# Editing a nanobody against DNA topoisomerase IV

The target is DNA topoisomerase IV from Aureicoccus marinus, possibly a single domain of it: MVLLVCLSSCVEQPQRNCKDHHTGDYWVIIEQNGKKDSTLISRTEELQIEEYQQRRDTSYLRWLNDCEFVLRMANPKNKQEEKPLRFKIVSSDETSYAFEYSLVKDKGNPLKGVAIKKR

Our starting nanobody, numbered sequentially along its chain: EVQLVESGGGTVQPGGSLRLSCEVSGTGINPVYMGWDRQAPGKQRELVATINLFGVITYADSVKGRFAISRDKDKNTVYLEMNNLKPEDTAVYYCDVLFVNLATDEVYQSWGQGTQVTVSS

Predicted complex (target, then binder):
Amino acid sequence: MVLLVCLSSCVEQPQRNCKDHHTGDYWVIIEQNGKKDSTLISRTEELQIEEYQQRRDTSYLRWLNDCEFVLRMANPKNKQEEKPLRFKIVSSDETSYAFEYSLVKDKGNPLKGVAIKKR
Amino acid sequence: EVQLVESGGGTVQPGGSLRLSCEVSGTGINPVYMGWDRQAPGKQRELVATINLFGVITYADSVKGRFAISRDKDKNTVYLEMNNLKPEDTAVYYCDVLFVNLATDEVYQSWGQGTQVTVSS
């Protein structure tokens, strides 16, 4: 029955449980300029700490809704780093999520990545 | 102990089609990204397409609409269907896989040996 299969698929589509990822430690992998780059992050309710190549950066974190948040660097080194980034979780499971991100003021072609929870 | 076995390259006329495949094998592997890079003579290696563990796909602008990446999770295999091939697609194509090993707290990226694609005019 086509209707029954459609109903089953629609009802059972997984929901993003973005709140499970509001805190935790992650490997974050992003795609940029044809390369994949990885960063270790630690996220609390109010802060995200990133560790990359012996550099440790802190960002202020604010959730706009369950699945979208803004990061603003606490100690930016230049004008580019002063610009806030907006992140959106687009798919998730218990241990990982896929996301898009862009400048808050420029949502043109968002960049993409994956986060893997360390536990 | 991860091995990547590429196949499907060859020589075709402009407008032709090829299908590349890359089988990923090894104990306890769980790829985060699978995809394809290419390198033409005298040029830098460039990304062609990737697919992540959630099925999110990225294409280079130069291949969008002509190439299609897909994967078979059961076989840990990634495919690149290449249609409407052009001479500028001539390159060595490399399978490209990224893993996260949580036990060792490491990120691995591996490339295959490459398969030649030639589009002769």

Every structure and binding effect here is predicted by computer, and none has been measured in a laboratory.

## Step 1: V107P

We begin in the binder's CDR3 loop with V107P, which is predicted to stabilize the complex. Val107 rests against the target's Trp27 and Ser38, while proline keeps only Trp27. Nearby, binder Asp105 moves its salt bridge from target Lys118 to Arg119 and hydrogen-bonds to that arginine's backbone. Proline restricts backbone motion, so it may hold the loop in a useful shape. This becomes our working design.

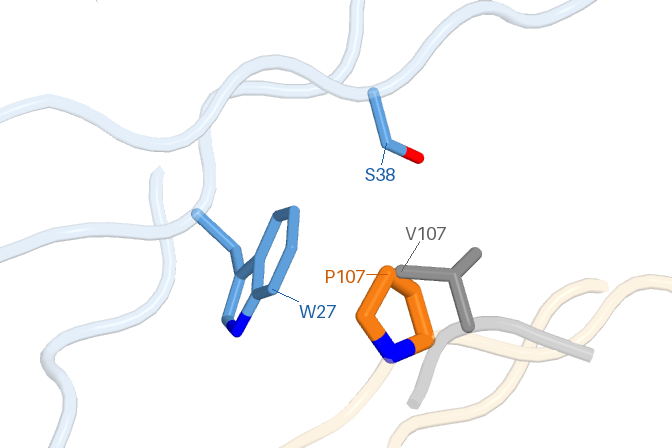
V107P beside target Trp27 and Ser38, with the old side chain gray, the new one orange and target residues blue. Only one of the repeated predictions is pictured each time, with dashes for its possible hydrogen bonds; some don't hold up in repeat predictions, and the text doesn't count them.

## Step 2: N52L+Q109H

Next we pair N52L in CDR2 with Q109H in CDR3, and the prediction is a strongly destabilized complex. Beforehand, binder Asn52 lies against target Val114, and binder Gln109 grazes target Lys36. The variant cannot be placed reliably on the target, so we have no new contacts to explain the loss. We keep neither edit.

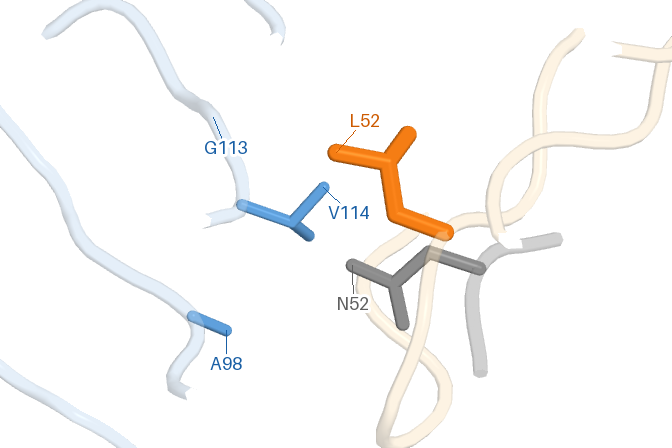
N52L near target Ala98, Gly113 and Val114.

## Step 3: Y33L+E106R

Y33L in CDR1, together with E106R in CDR3, is predicted to destabilize the complex severely. The first edit removes an aromatic ring that meets target Ile29, Lys36 and Val114. The second reverses a charge at the edge of target Trp27. No trustworthy arrangement emerges, and either edit could be responsible. The working design stays as it is.

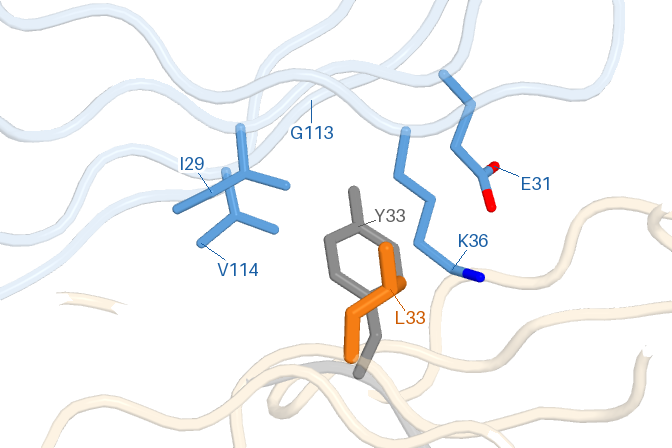
Y33L among target Ile29, Glu31, Lys36 and Val114.

## Step 4: Y33L+V100I

Now Y33L comes with V100I in CDR3, and this pair is predicted to stabilize the complex. Binder Leu33 keeps target Lys36, gives up Ile29 and Val114, and touches Glu31. Binder Ile100, one carbon larger than valine, retains target Ile116 and also reaches Trp27, plausibly filling the space between these hydrophobic side chains.

Elsewhere, the binder's Thr50 and Val56 pick up target Glu31 and Lys112 respectively, and binder Asp105 regains its salt bridge to target Lys118. We cannot divide the credit, and we carry both edits forward. Looking back, either E106R causes the trouble in step 3, or Leu33 needs Ile100 alongside it.

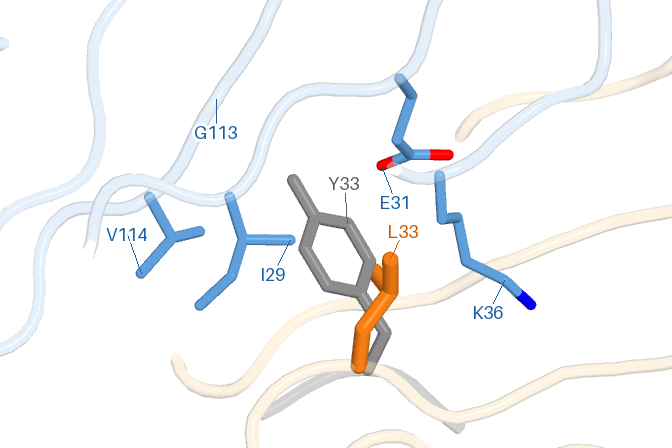
Y33L with target Ile29, Glu31, Lys36, Gly113 and Val114.

## Step 5: F54Y+L98I

Combining F54Y in CDR2 with L98I in CDR3 is predicted to destabilize the complex. Binder Phe54 covers a patch of target strand residues: Ser91, Ser92, Asp93, Ser96, Tyr97 and Ala98. Tyrosine hydrogen-bonds to Ser96 there and reaches Val114, but leaves Asp93. Binder Ile98 keeps target Ile29 and adds Lys36.

Meanwhile, target Glu31 loses its hydrogen bond to binder Thr50 and its contact with binder Leu33, meeting the binder's Leu47 instead. That rearrangement may cost more than the new bonds repay. We drop the pair.

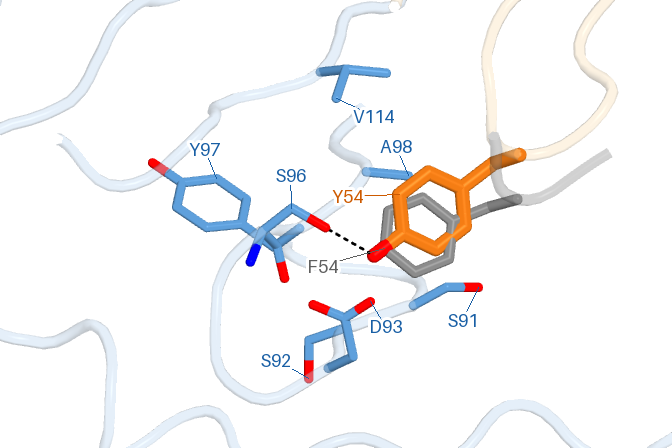
F54Y against target Ser91 to Asp93, Ser96 to Ala98, and Val114.

## Step 6: E106L

On its own, E106L is predicted to make the complex less stable. Glutamate and leucine both merely brush target Trp27, so the direct contact explains little. Farther away, binder Val32, Leu33 and Leu102 lose their packing against target Val114, Glu31 and Arg119 respectively. Perhaps the acid helps position CDR3, or suits a site where leucine finds little to bury itself against. The binder keeps Glu106.

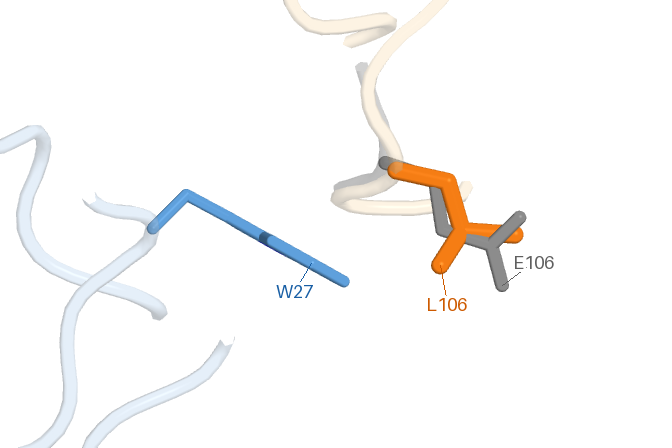
E106L next to target Trp27.

## Step 7: F54I+L98Q

With F54I+L98Q, we get a large predicted destabilization. Isoleucine replaces the flat ring lying across the patch around target Tyr97, and glutamine puts a polar amide where leucine meets target Ile29. Either could spoil the packing, but the binder's placement is too uncertain to tell us which. Both edits are set aside.

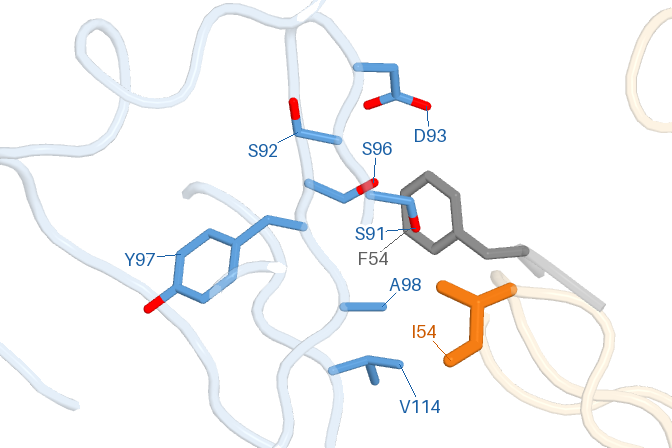
F54I at the target patch containing Ser91, Ser92, Tyr97 and Ala98.

## Step 8: F54Y+V56Y

Within CDR2, F54Y+V56Y is predicted to leave stability essentially unchanged. Binder Tyr54 hydrogen-bonds to target Ser96 and the backbone of Asp93, while binder Tyr56 leans on target Lys112 as valine does. As in step 5, binder Thr50 and Leu33 let go of target Glu31, so gains and losses may cancel. Extra hydrogen bonds need not help, since polar groups must give up water to form them. We stay with the working design.

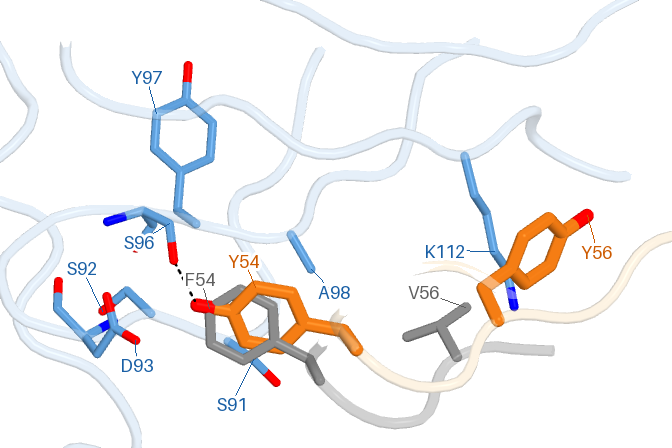
F54Y+V56Y with target Ser91 to Asp93, Ser96 to Ala98, and Lys112.

## Step 9: V32L+T50P

Here V32L in CDR1 joins T50P in CDR2, and together they are predicted to destabilize the complex. Binder Val32 touches target Val114 and Ile116, whereas the longer leucine touches only Ile116. Binder Pro50 stays against target Glu31 but, having no donor, cannot keep threonine's hydrogen bond. Binder Leu102 also parts from target Arg119. Poorer fit and the missing bond are both plausible causes, and neither edit stays.

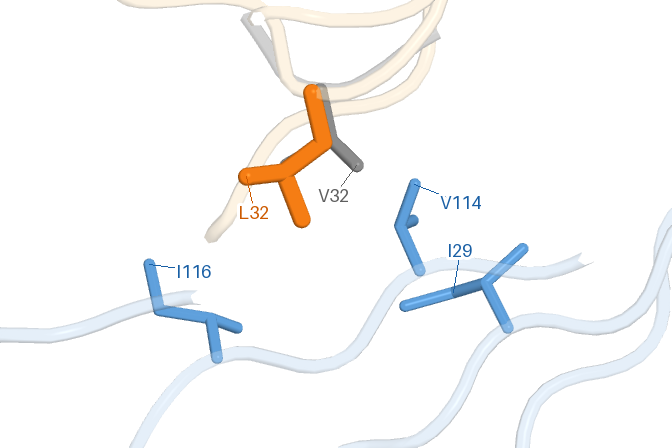
V32L facing target Ile29, Val114 and Ile116.

## Step 10: N30R

The CDR1 edit N30R makes no appreciable difference to predicted stability. Asparagine only skims target Ile116, while arginine forms a salt bridge with target Asp93 and hydrogen bonds with Thr95 and Ser96. However, target Arg119 loses its packing with binder Leu102 and its salt bridge with binder Asp105. This looks like an even trade, and the working design retains Asn30.

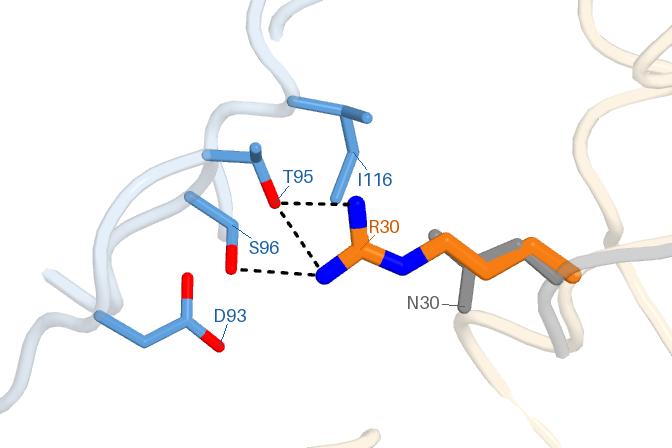
N30R near target Asp93, Thr95, Ser96 and Ile116.

## Step 11: P107V

What happens if we undo our first edit? P107V is predicted to destabilize the complex greatly. In this background both residues touch target Trp27 and Ser38, and the losses lie elsewhere: binder Val32, Phe54 and Leu102 stop packing against target Val114, Asp93 and Arg119 respectively. We have now seen this substitution alone in both directions, and both favor proline, consistent with a role in shaping the loop. Pro107 stays in the binder.

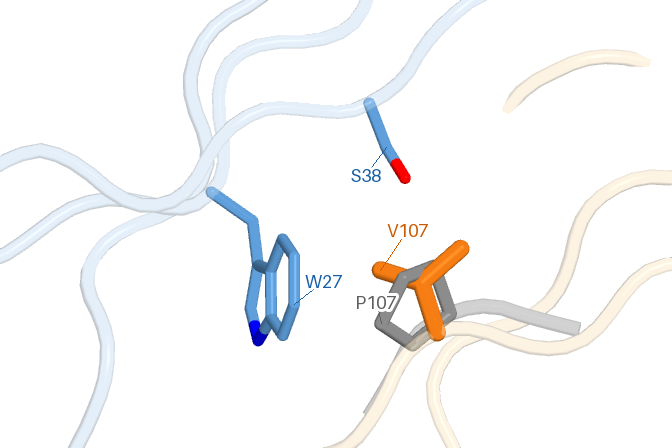
P107V alongside target Trp27 and Ser38.

## Step 12: N30D+I100V

A much less stable complex is predicted for N30D+I100V. Binder Asp30 finds no lasting partner, and binder Val100 loses target Trp27 and scarcely reaches Ile116. Target Arg119 also slips away from binder Leu102 and loses its salt bridge to binder Asp105. This fits the idea that isoleucine's extra carbon matters, although the new negative charge could contribute too. We take neither edit.

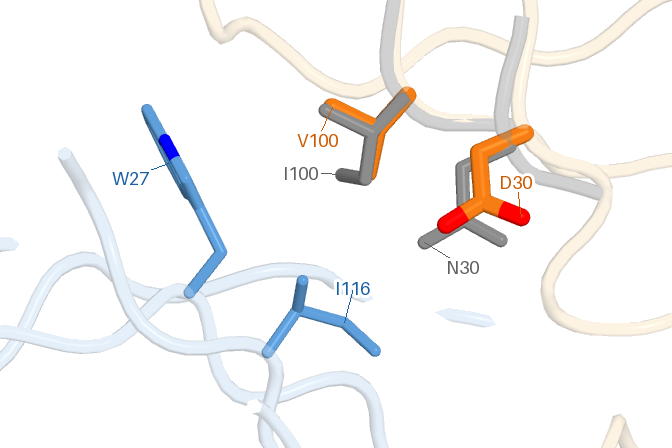
N30D+I100V with target Trp27 and Ile116.

## Step 13: L33R

L33R alone is predicted to destabilize the complex sharply. Binder Leu33 sits against target Glu31 and Lys36, and you might imagine arginine pairing with the glutamate. Yet no dependable bound structure results. One inference is that a long, positive side chain is poorly accommodated so close to the target's lysine. We keep leucine.

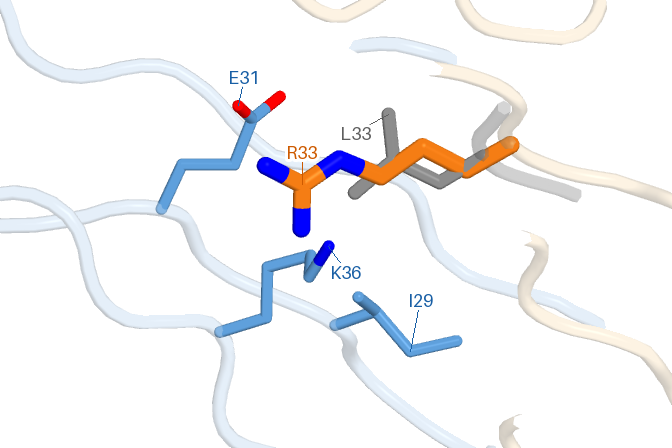
L33R laid onto the earlier design's pose, near target Ile29, Glu31 and Lys36.

## Step 14: L33K+F54Y

For L33K+F54Y, the predicted destabilization is again large. The edits alter the binder's contacts with target Glu31 and Lys36 and with the patch around Tyr97, but we cannot say where the variant would sit. Tyr54 appears in a neutral pair in step 8, while arginine at binder position 33 is damaging alone. Suspicion therefore falls on the new lysine, without proof. The working design is unchanged.

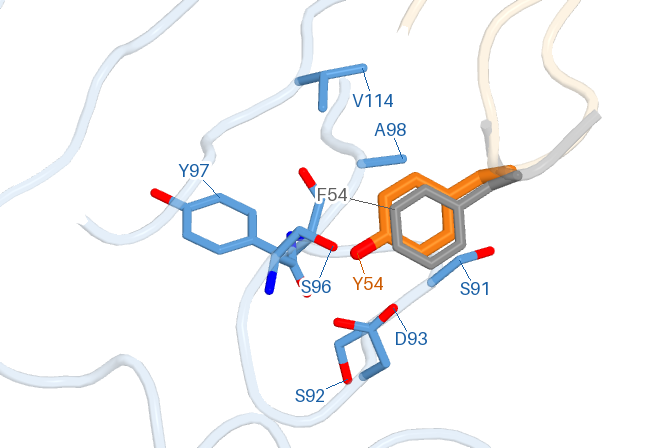
F54Y laid onto the earlier design's pose, by target Ser91 to Asp93 and Ser96 to Ala98.

## Step 15: L102I+D105G

Back in CDR3, L102I+D105G is predicted to destabilize the complex heavily. Binder Leu102 lies against target Arg119 and hydrogen-bonds to it through its own backbone. Binder Asp105 forms salt bridges with target Lys118 and Arg119, and its backbone bonds to Trp27. Glycine removes the charge and adds flexibility, while isoleucine moves a branch closer to the backbone. Either might unsettle the loop, though we have no reliable structure to check. We discard both.

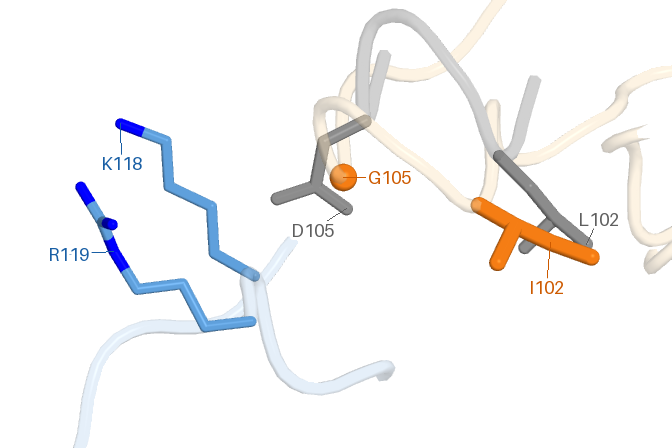
L102I+D105G beside target Lys118 and Arg119.

## Step 16: N52L+Q109H

We return to N52L+Q109H, and this time the pair is predicted to stabilize the complex. Binder Leu52 keeps target Val114 and adds Gly113, offering a nonpolar side chain to a nonpolar spot. Binder His109 settles against target Lys36, which glutamine hardly reaches. These gains apparently outweigh the losses, which include the hydrogen bond from binder Thr50 to target Glu31.

Neither edit is isolated, and we carry both forward. The only difference from step 2 is that Y33L+V100I is now present, so the same edits can have opposite predicted effects in different backgrounds.

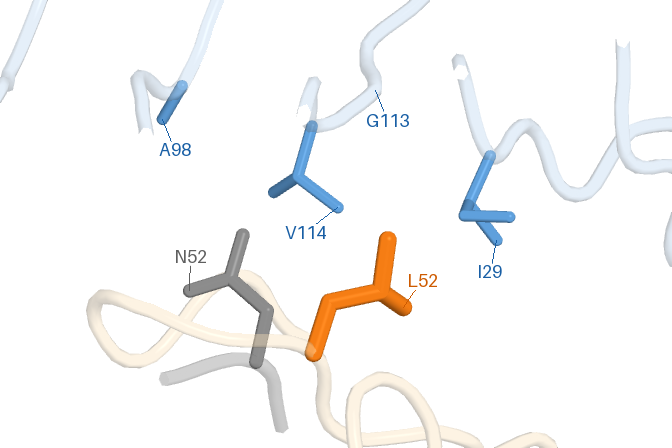
N52L among target Ile29, Ala98, Gly113 and Val114.

## Y33L+N52L+V100I+V107P+Q109H together

The working design is now our best overall, with a confidently modelled interface and a complex predicted to be far more stable than at the start.

Here is its sequence: EVQLVESGGGTVQPGGSLRLSCEVSGTGINPVLMGWDRQAPGKQRELVATILLFGVITYADSVKGRFAISRDKDKNTVYLEMNNLKPEDTAVYYCDVLFINLATDEPYHSWGQGTQVTVSS

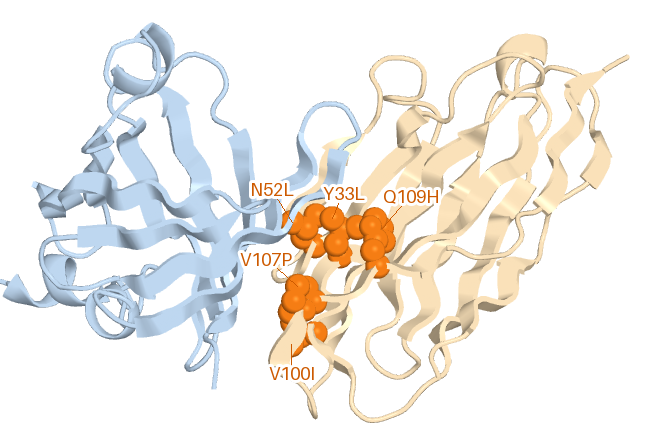
The whole final complex, with the target pale blue, the binder pale orange and side chains that differ from the start as orange spheres.

So what does this target want from a binder? In CDR3, the predictions favor Pro107, our best-supported choice, and Ile100, both against target Trp27. They also favor keeping the binder's acids: Asp105 by target Lys118 and Arg119, and Glu106 next door. Target Lys36 is met in the model by binder Asp37, Asp96 and His109.

Across the target's strands, the favored side chains are mostly hydrophobic. Binder Phe54 lays an aromatic ring over the patch around target Tyr97, and binder Leu52 covers target Gly113 and Val114. The binder's Val32, Leu33 and Leu98 gather around target Ile29.

The predictions argue against a positive charge at binder position 33 and against giving up Pro107 or Glu106. Less certainly, because the edits come in pairs, they discourage losing the ring at 54, making 98 polar, shortening 100 or removing the acid at 105. Extra polar contacts from binder positions 30 and 54 bring no net predicted gain in the variants tried, so weigh any new bond against what the rest of the interface gives up.